# Changes to a minibinder against an Algimonas HPt domain-containing protein

The target is an HPt domain-containing protein from Algimonas, possibly a single domain of it: MSERQIDFDHLNKYVGGDVALTREIFGLFVHQTEMWGRGLDPASDDDVWESVTHSLKGSAKAVGAVNLATLCEAAEALVGDKRRMGARDVAVQNIEFAIEQIRTEIQRWEHAQSLKDLRGE

The starting binder has 80 residues: NEMEKFAMQVFNDFVETMIRLAKILKKLIKELKELEEKGGDEEEIEKQIRRIELVFDIMVDIAQGYVKPLRALMKQEEDE

Modelled complex:
């Protein structure tokens, strides 16, 4: 079984089967990662780096993506004395990979909803 | 210049995002009022409250994410 980035059981406690609401939340996540992904640059000043990684953490929390939120929190700390050579490059790679996994899970969720609609479920 | 364009993009995106979330929240609140007026099932009312709570929490988390980037971009503009 593939490892899941989105905690669908947790998310569904709140959305309660509301497909339209879930779709809006996922659309928001995709937009947020496109917006902040443009600023996710290892060479950024500490303030900018902290701000972009903090914003991505907020987006991850919105969809219940605990692993992405954890990666963003760890990345946010890579400032000042903790800004080690190469550490931000690794953080960006991990964050971008997790985002793509979440986008894939959203696409699979959307496909599954389309099949349920055809079956009347 | 490019920094000013990015700062305006971030600000405009914040406004559009908050409007999008506010519209979702307004719709959920309207639906809750309708459920309560019709004497709706307690379970359905509680589900709707959870949806409202979720969207409100998302609004808070997302809004906080914009504050730091906007401050950082405005600080870089001042240093020019």
């Amino acid at each position: 079984m593939s490892e899941r980035q989105i905690d669908f059981d947790h998310l569904n406690k709140y959305v309660g089967g509301d497909v339209a609401l879930t779709r809006e939340i996922f659309g928001l996540f995709v937009h947020q990662t496109e917006m902040w992904g443009r600023g996710l640059d290892p060479a950024s000043d500490d303030d900018v780096w902290e701000s972009v990684t903090h914003s991505l953490k907020g987006s991850a929390k919105a969809v219940g993506a605990v692993n992405l939120a954890t990666l963003c929190e760890a990345a946010e700390a890579l400032v000042g004395d903790k800004r080690r050579m190469g550490a931000r490059d690794v953080a960006v790679q991990n964050i971008e990979f997790a985002i793509e996994q979440i986008r894939t899970e959203i696409q699979r969720w959307e496909h599954a909803q389309s099949l349920k609609d055809l079956r009347g479920e | 210049n490019e920094m000013e364009k990015f700062a305006m993009q971030v600000f405009n995106d914040f406004v559009e995002t908050m409007i999008r979330l506010a519209k979702i929240l307004k719709k959920l609140i309207k639906e809750l009022k309708e459920l309560e007026e019709k004497g709706g099932d307690e379970e359905e009312i509680e589900k709707q409250i959870r949806r409202i709570e979720l969207v409100f929490d998302i609004m808070v988390d997302i809004a906080q994410g914009y504050v730091k980037p906007l401050r950082a971009l405005m600080k870089q503009e001042e240093d020019e």

The site is mostly helical. It offers nonpolar side chains such as Tyr14, Leu21, Ile25, Leu28, Met35, Trp36 and Val48, interspersed with polar ones such as Glu24, His31, Gln32 and Ser55. The binder lays two helices across it.

All structures and effects described here come from computer prediction, not measurement. Each mutant is made from the parent, meaning the best design so far, and its changes are carried forward only if it improves on that parent.

1. What follows from Thr17Ile with Ala72Val, where the binder's Thr17 grazes target Leu28, His31 and Gln32 from helix 1, and its Ala72 rests on target Asp47 and Val48 from helix 2? The pair is expected to hurt. Ile17 settles against target Leu28 and His31, while Val72 keeps only Asp47. A branched valine may fit poorly here, but either change could be responsible.

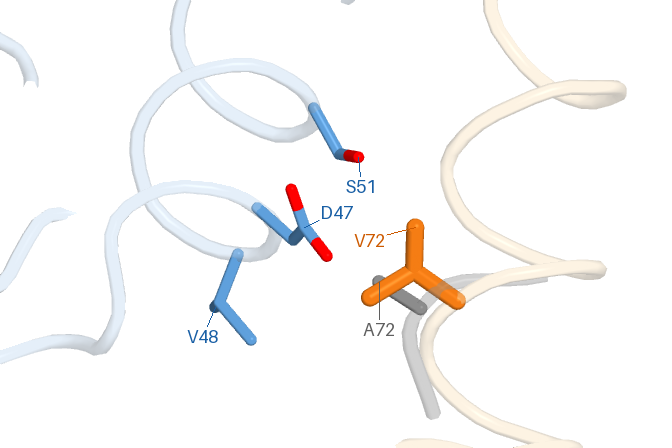
Ala72Val is shown with the old side chain in gray, the new one in orange, and target Asp47, Val48 and Ser51 in blue. Here and below, any dashes link polar atoms that lie close in one sampled model; some don't hold up in repeat predictions, and the text doesn't count them.

2. How does Val55Ala fare, given that this helix 2 valine only brushes target Leu21? Predicted affinity is far lower. The model cannot place the mutant reliably, so there are no new contacts to read. So light a contact does not explain the loss, though the valine may support the binder's own fold.

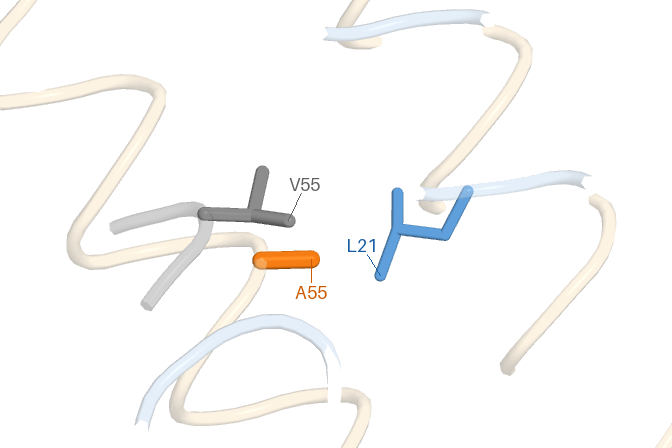
Val55Ala is shown beside target Leu21.

3. What does Gly65Asn do in helix 2, where the glycine makes a backbone hydrogen bond to target Ser55? The mutant is less likely to bind, by the model. Asn65 keeps that bond and presses against Ser55, and binder Arg51 gains a salt bridge to target Asp18. These contacts do not account for the decline; perhaps asparagine is awkward so close to the target helix.

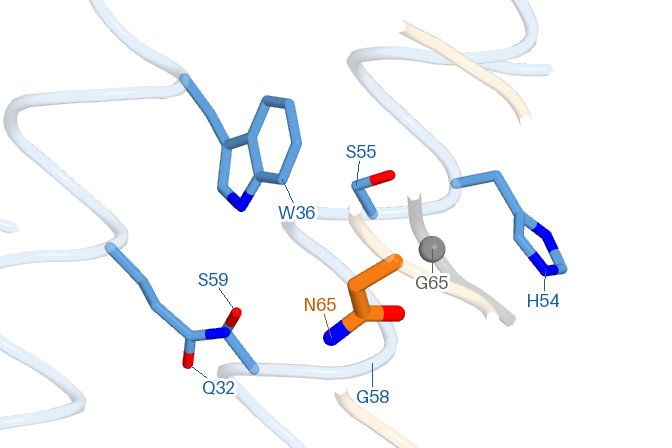
Gly65Asn appears with target Gln32, Trp36, His54 and Ser55.

4. What comes of Leu54Tyr, which replaces a helix 2 leucine lying against target Tyr14? It is predicted to be advantageous, and this mutant becomes the parent. Tyr54 reaches target Leu11, Tyr14, Val15 and Ile25 and hydrogen-bonds to the backbone of target Ala62. Elsewhere, binder Met3 and Phe6 meet target Val48 as binder Ala72 leaves it. The ring probably fills a nonpolar pocket more fully, with its hydroxyl anchoring it.

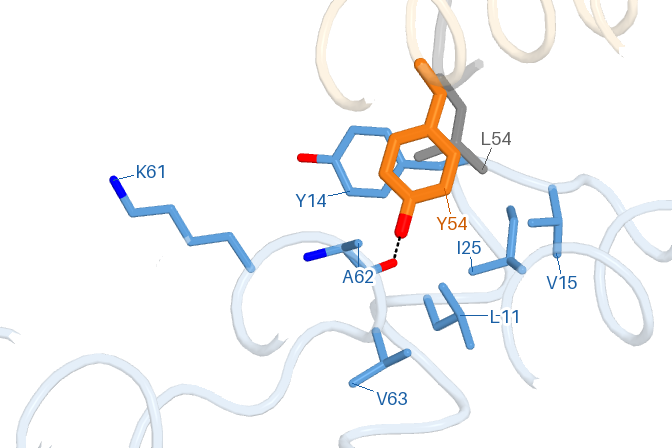
Leu54Tyr is shown among target Leu11, Tyr14, Val15, Ile25 and Ala62.

5. What happens with Asp13Tyr and Ile62Met, when the helix 1 aspartate hydrogen-bonds to target His31 and touches Met35, and the helix 2 isoleucine contacts target Leu28 and Gln32? Predicted affinity is lower. Tyr13 still touches both neighbors but makes no hydrogen bond, and Met62 keeps only Gln32. Binder Met3 and Phe6 also leave target Val48. Poorer nonpolar packing may be the cost, although the two changes cannot be separated.

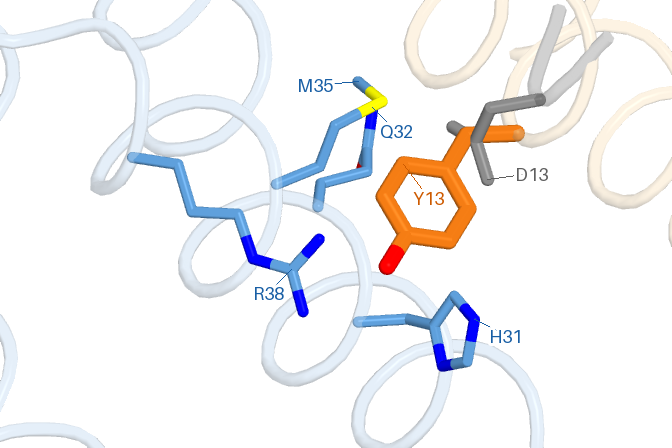
Asp13Tyr is drawn with target His31, Gln32, Met35 and Arg38.

6. How do Arg50Thr and Gly65Ser affect helix 2, where the arginine skims target Lys13 and Tyr14, and the glycine now only grazes target Trp36, Ser51, His54 and Ser55? Together they are expected to help, and both pass into the new parent. Thr50 rests on Tyr14, while Ser65 contacts Trp36 and hydrogen-bonds to Ser55. Binder Asp13 trades its bond to target His31 for a salt bridge with target Arg38, and binder Thr17 takes up His31. Serine may suit a space too tight for asparagine, but the gain belongs to the pair.

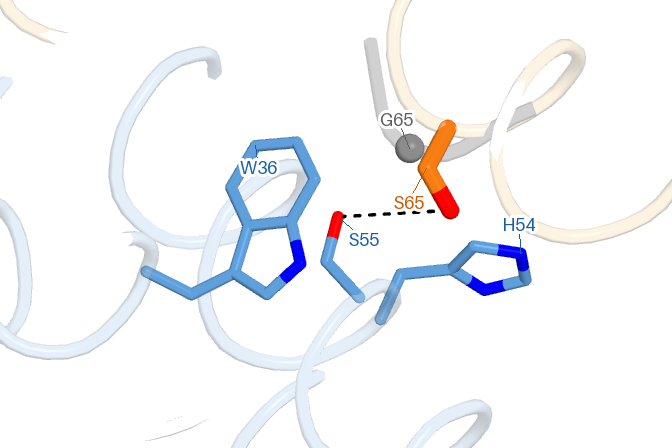
Gly65Ser is shown near target Trp36, His54 and Ser55.

7. What is the effect of Asp79Arg, at the end of helix 2, where the aspartate has no lasting contact with the target? It is predicted to be tolerated, with no clear gain, so the parent stays. Arg79 finds no steady partner either, which probably explains the indifference.

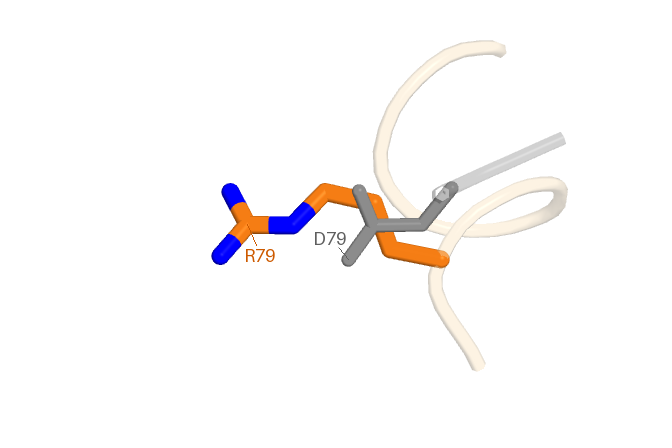
Asp79Arg is shown with no target residue near enough to draw.

8. What results from Glu2Lys, given that this helix 1 glutamate hydrogen-bonds to target Ser44 and the Asp45 backbone and touches Val48, while sitting near Asp45's like charge? The change is predicted to be damaging. Lys2 makes no stable target contact, and binder Met3 loses target Val48. In this parent, the glutamate's contacts seem to be worth more than relief from charge repulsion.

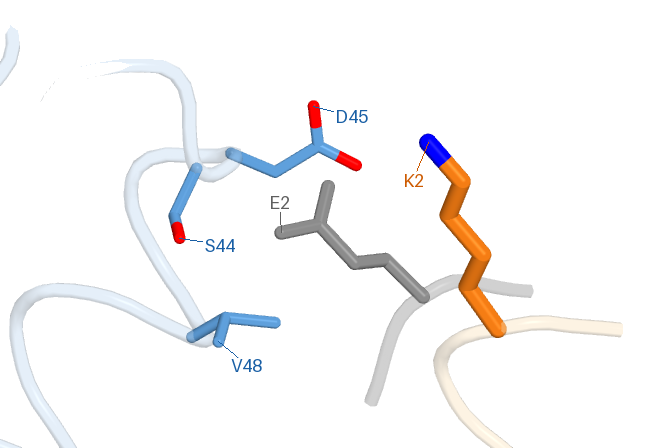
Glu2Lys appears with target Ser44, Asp45 and Val48.

9. What about Glu2Val with Val10Gln, replacing that same glutamate and a helix 1 valine that lies on target Met35? By the model, binding is less likely. Val2 has no steady partner, Gln10 contacts target Trp36 instead of Met35, and binder Met3 leaves target Asp47 and Val48. The start of helix 1 may loosen as it appears to with lysine, though a polar glutamine among nonpolar residues could also contribute.

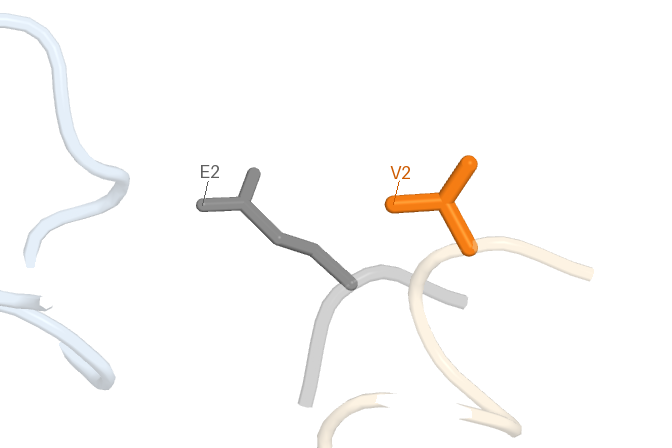
Glu2Val is shown with the old binder laid onto the new pose and no target residue close enough to draw.

10. How does Tyr54Trp fare, where the tyrosine sits against target Tyr14, Val15 and Ile25 and bonds to the Ala62 backbone? It is expected to hurt. Trp54 keeps the packing partners and touches target Leu11, but the hydrogen bond disappears, and binder Thr50 loses target Tyr14. The pocket apparently rewards tyrosine's shape and hydroxyl more than sheer ring size.

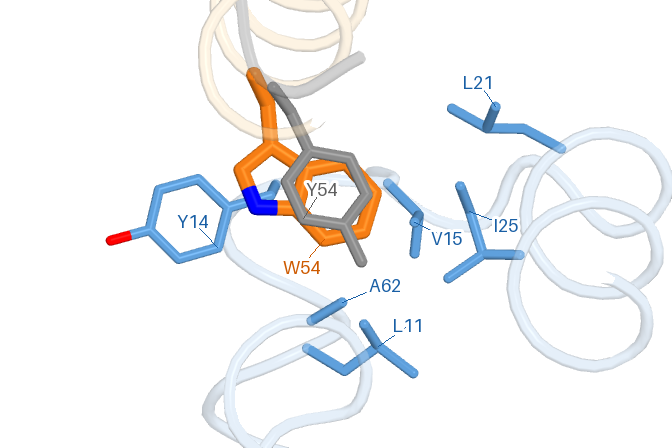
Tyr54Trp is shown among target Leu11, Tyr14, Val15, Ile25 and Ala62.

11. What does Arg20Lys do, at a helix 1 position that forms a salt bridge with target Glu24? Predicted affinity is about the same, and the parent keeps arginine. Lys20 makes the same bridge, suggesting that either positive side chain serves.

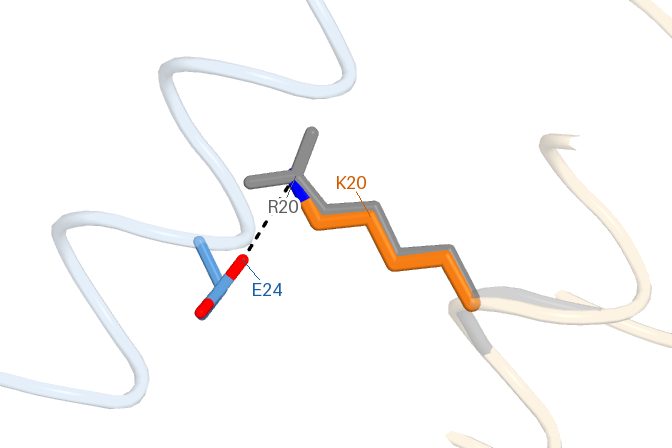
Arg20Lys is drawn beside target Glu24.

12. What follows from Met3Ile with Arg20Met, when the helix 1 methionine contacts target Asp47 and Val48 and the arginine pairs with target Glu24? The combination is predicted to be damaging. Ile3 holds no steady contact, and Met20 lies on target Leu28 with no salt bridge. Binder Glu2 also loses its bonds to target Ser44 and Asp45. A loosened helix tip, the missing charge pair, or both could be to blame.

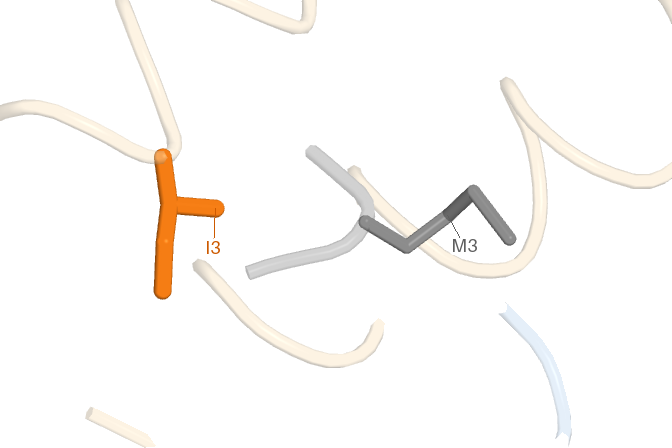
Met3Ile is shown with the old binder overlaid on the new pose and no target residue within drawing range.

13. How do Gln9Glu and Lys47Leu turn out, with the helix 1 glutamine resting on target Arg38 and the helix 2 lysine just reaching target Gly16? Predicted affinity falls. Glu9 forms a salt bridge with Arg38 and Leu47 sits against Gly16, but binder Asp13 loses its own bridge to Arg38. The new charge pair may simply displace an old one, and the contacts do not clearly explain the loss.

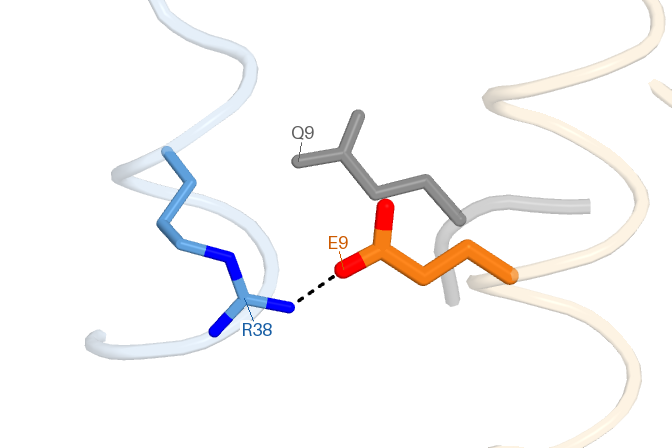
Gln9Glu appears beside target Arg38.

14. What happens with Pro69Val and Gln76Ala in helix 2, where the proline lightly touches target Ser51 and the glutamine has no regular partner? This mutant is more likely to bind, by the model, and becomes the parent. Val69 nestles against target Trp36, Ser51 and Val52, and Ala76 meets target Asp45. Binder Val10 regains target Trp36, while binder Glu2 gives up its hydrogen bonds, so these are not indispensable. Valine adds nonpolar contact and restores the backbone NH that proline lacks, possibly steadying the helix, but neither change is tested alone.

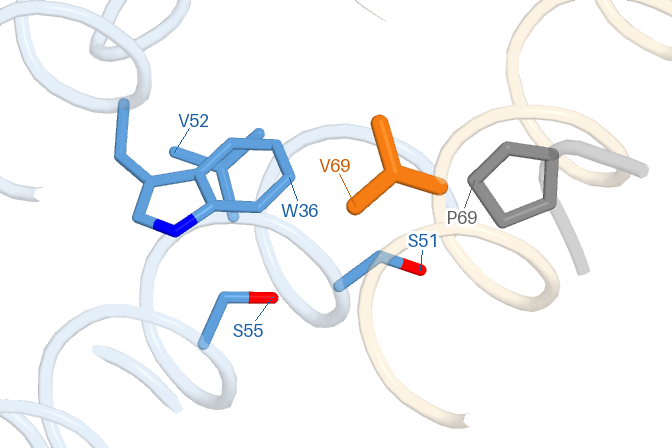
Pro69Val is shown with target Trp36, Ser51, Val52 and Ser55.

15. What comes of Lys27Arg with Asp79Arg, where the helix 1 lysine brushes target Ala20 and the aspartate still lacks a steady contact? The pair is predicted to be tolerated without benefit and is not kept. Arg27 forms a salt bridge with target Glu24, Arg79 with target Asp45, and binder Arg51 with target Asp18. Such bridges may gain little because water already satisfies exposed charges.

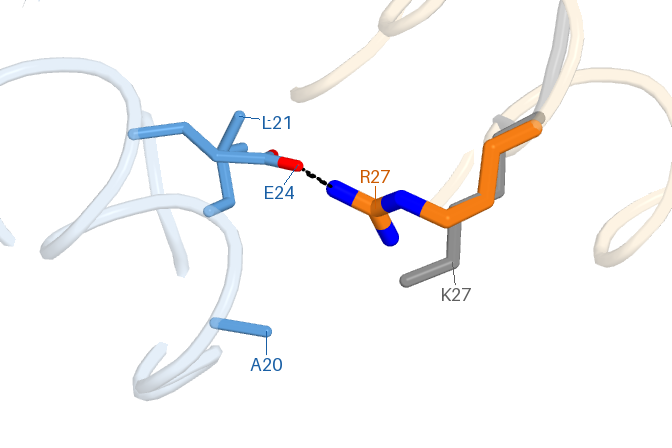
Lys27Arg is drawn with target Ala20, Leu21 and Glu24.

16. What does Asp79Arg do alone in this parent, again replacing the unpartnered aspartate? Predicted affinity is essentially unchanged, and the parent stays. Arg79 bridges to target Asp45, unlike in mutant 7, but a charge pair at a probably mobile helix end seems to add little.

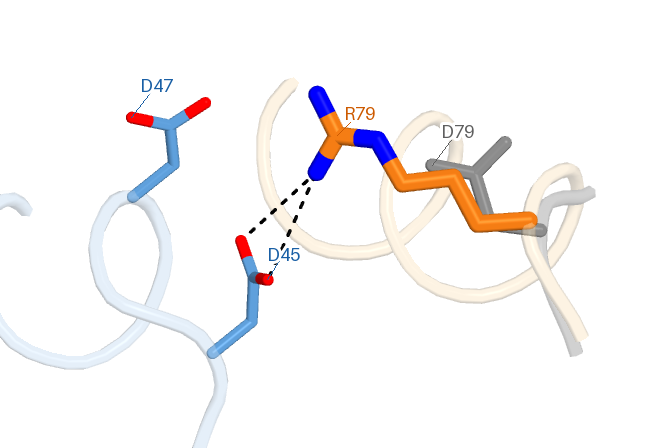
Asp79Arg appears with target Asp45 and Asp47.

17. How do Asp13Ala and Tyr66Asn fare, when the aspartate bonds to target His31 and touches Met35, and the helix 2 tyrosine bonds to target Gln32 and touches Trp36? They are expected neither to help nor to hurt, and are not carried forward. Both hydrogen bonds vanish, but Ala13 stays on Met35, Asn66 stays on Trp36, and binder Val10 gains Met35. Those bonds may contribute little, or the two changes may offset each other.

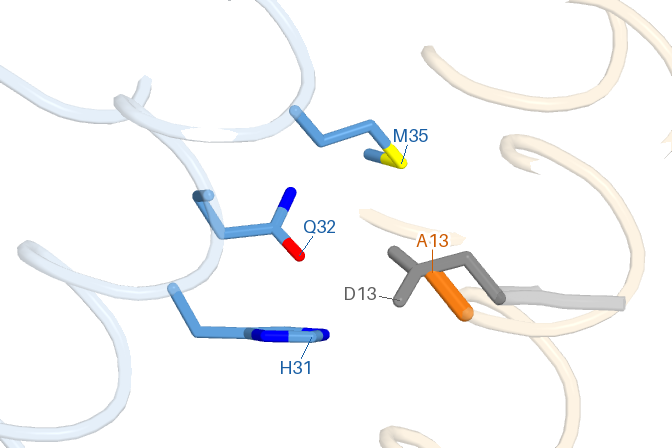
Asp13Ala is shown near target His31, Gln32 and Met35.

The best design is mutant 14, which carries Arg50Thr, Leu54Tyr, Gly65Ser, Pro69Val and Gln76Ala. By the model, it is far more likely to bind than the starting design, and its interface is predicted with confidence.

Its sequence is: NEMEKFAMQVFNDFVETMIRLAKILKKLIKELKELEEKGGDEEEIEKQITRIEYVFDIMVDIAQSYVKVLRALMKAEEDE

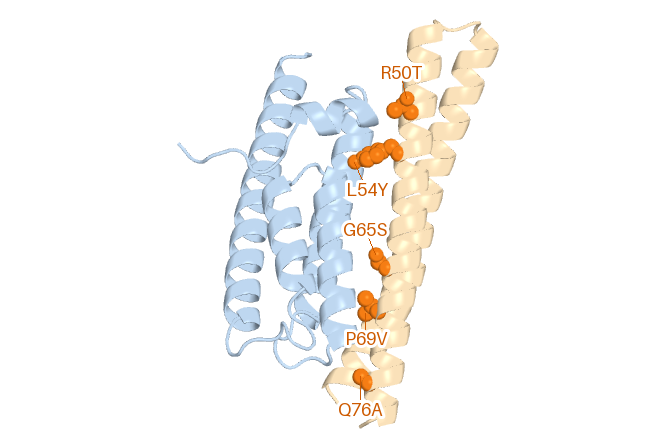
The whole final complex shows the target in pale blue and the binder in pale orange, with side chains that differ from the start as orange spheres.

Against this target, the predictions favor close-fitting side chains along binder helix 2. The clearest preference is for tyrosine at 54, over leucine or tryptophan, to lie against target Tyr14, Val15 and Ile25 and bond to the Ala62 backbone. They also favor compact residues, tested only in pairs: Thr50 with Ser65, facing target Tyr14 and Ser55, and Val69 with Ala76, facing target Trp36 and Asp45. Binder Val55 is best kept despite its slight contact. Binder Phe6, Val10, Leu21, Leu28, Ile58 and Ile62 supply further nonpolar packing, and Arg51 bonds to the backbone of target Val15 and Gly16, though none of these is tested alone.

The predictions disfavor alanine at binder position 55, asparagine at 65 and lysine at 2, as well as the paired changes that detach the start of helix 1 without compensation. Position 20 accepts arginine or lysine. Added salt bridges bring no predicted gain, so the favored route is to match the shape of the target's nonpolar patches before adding charge around them.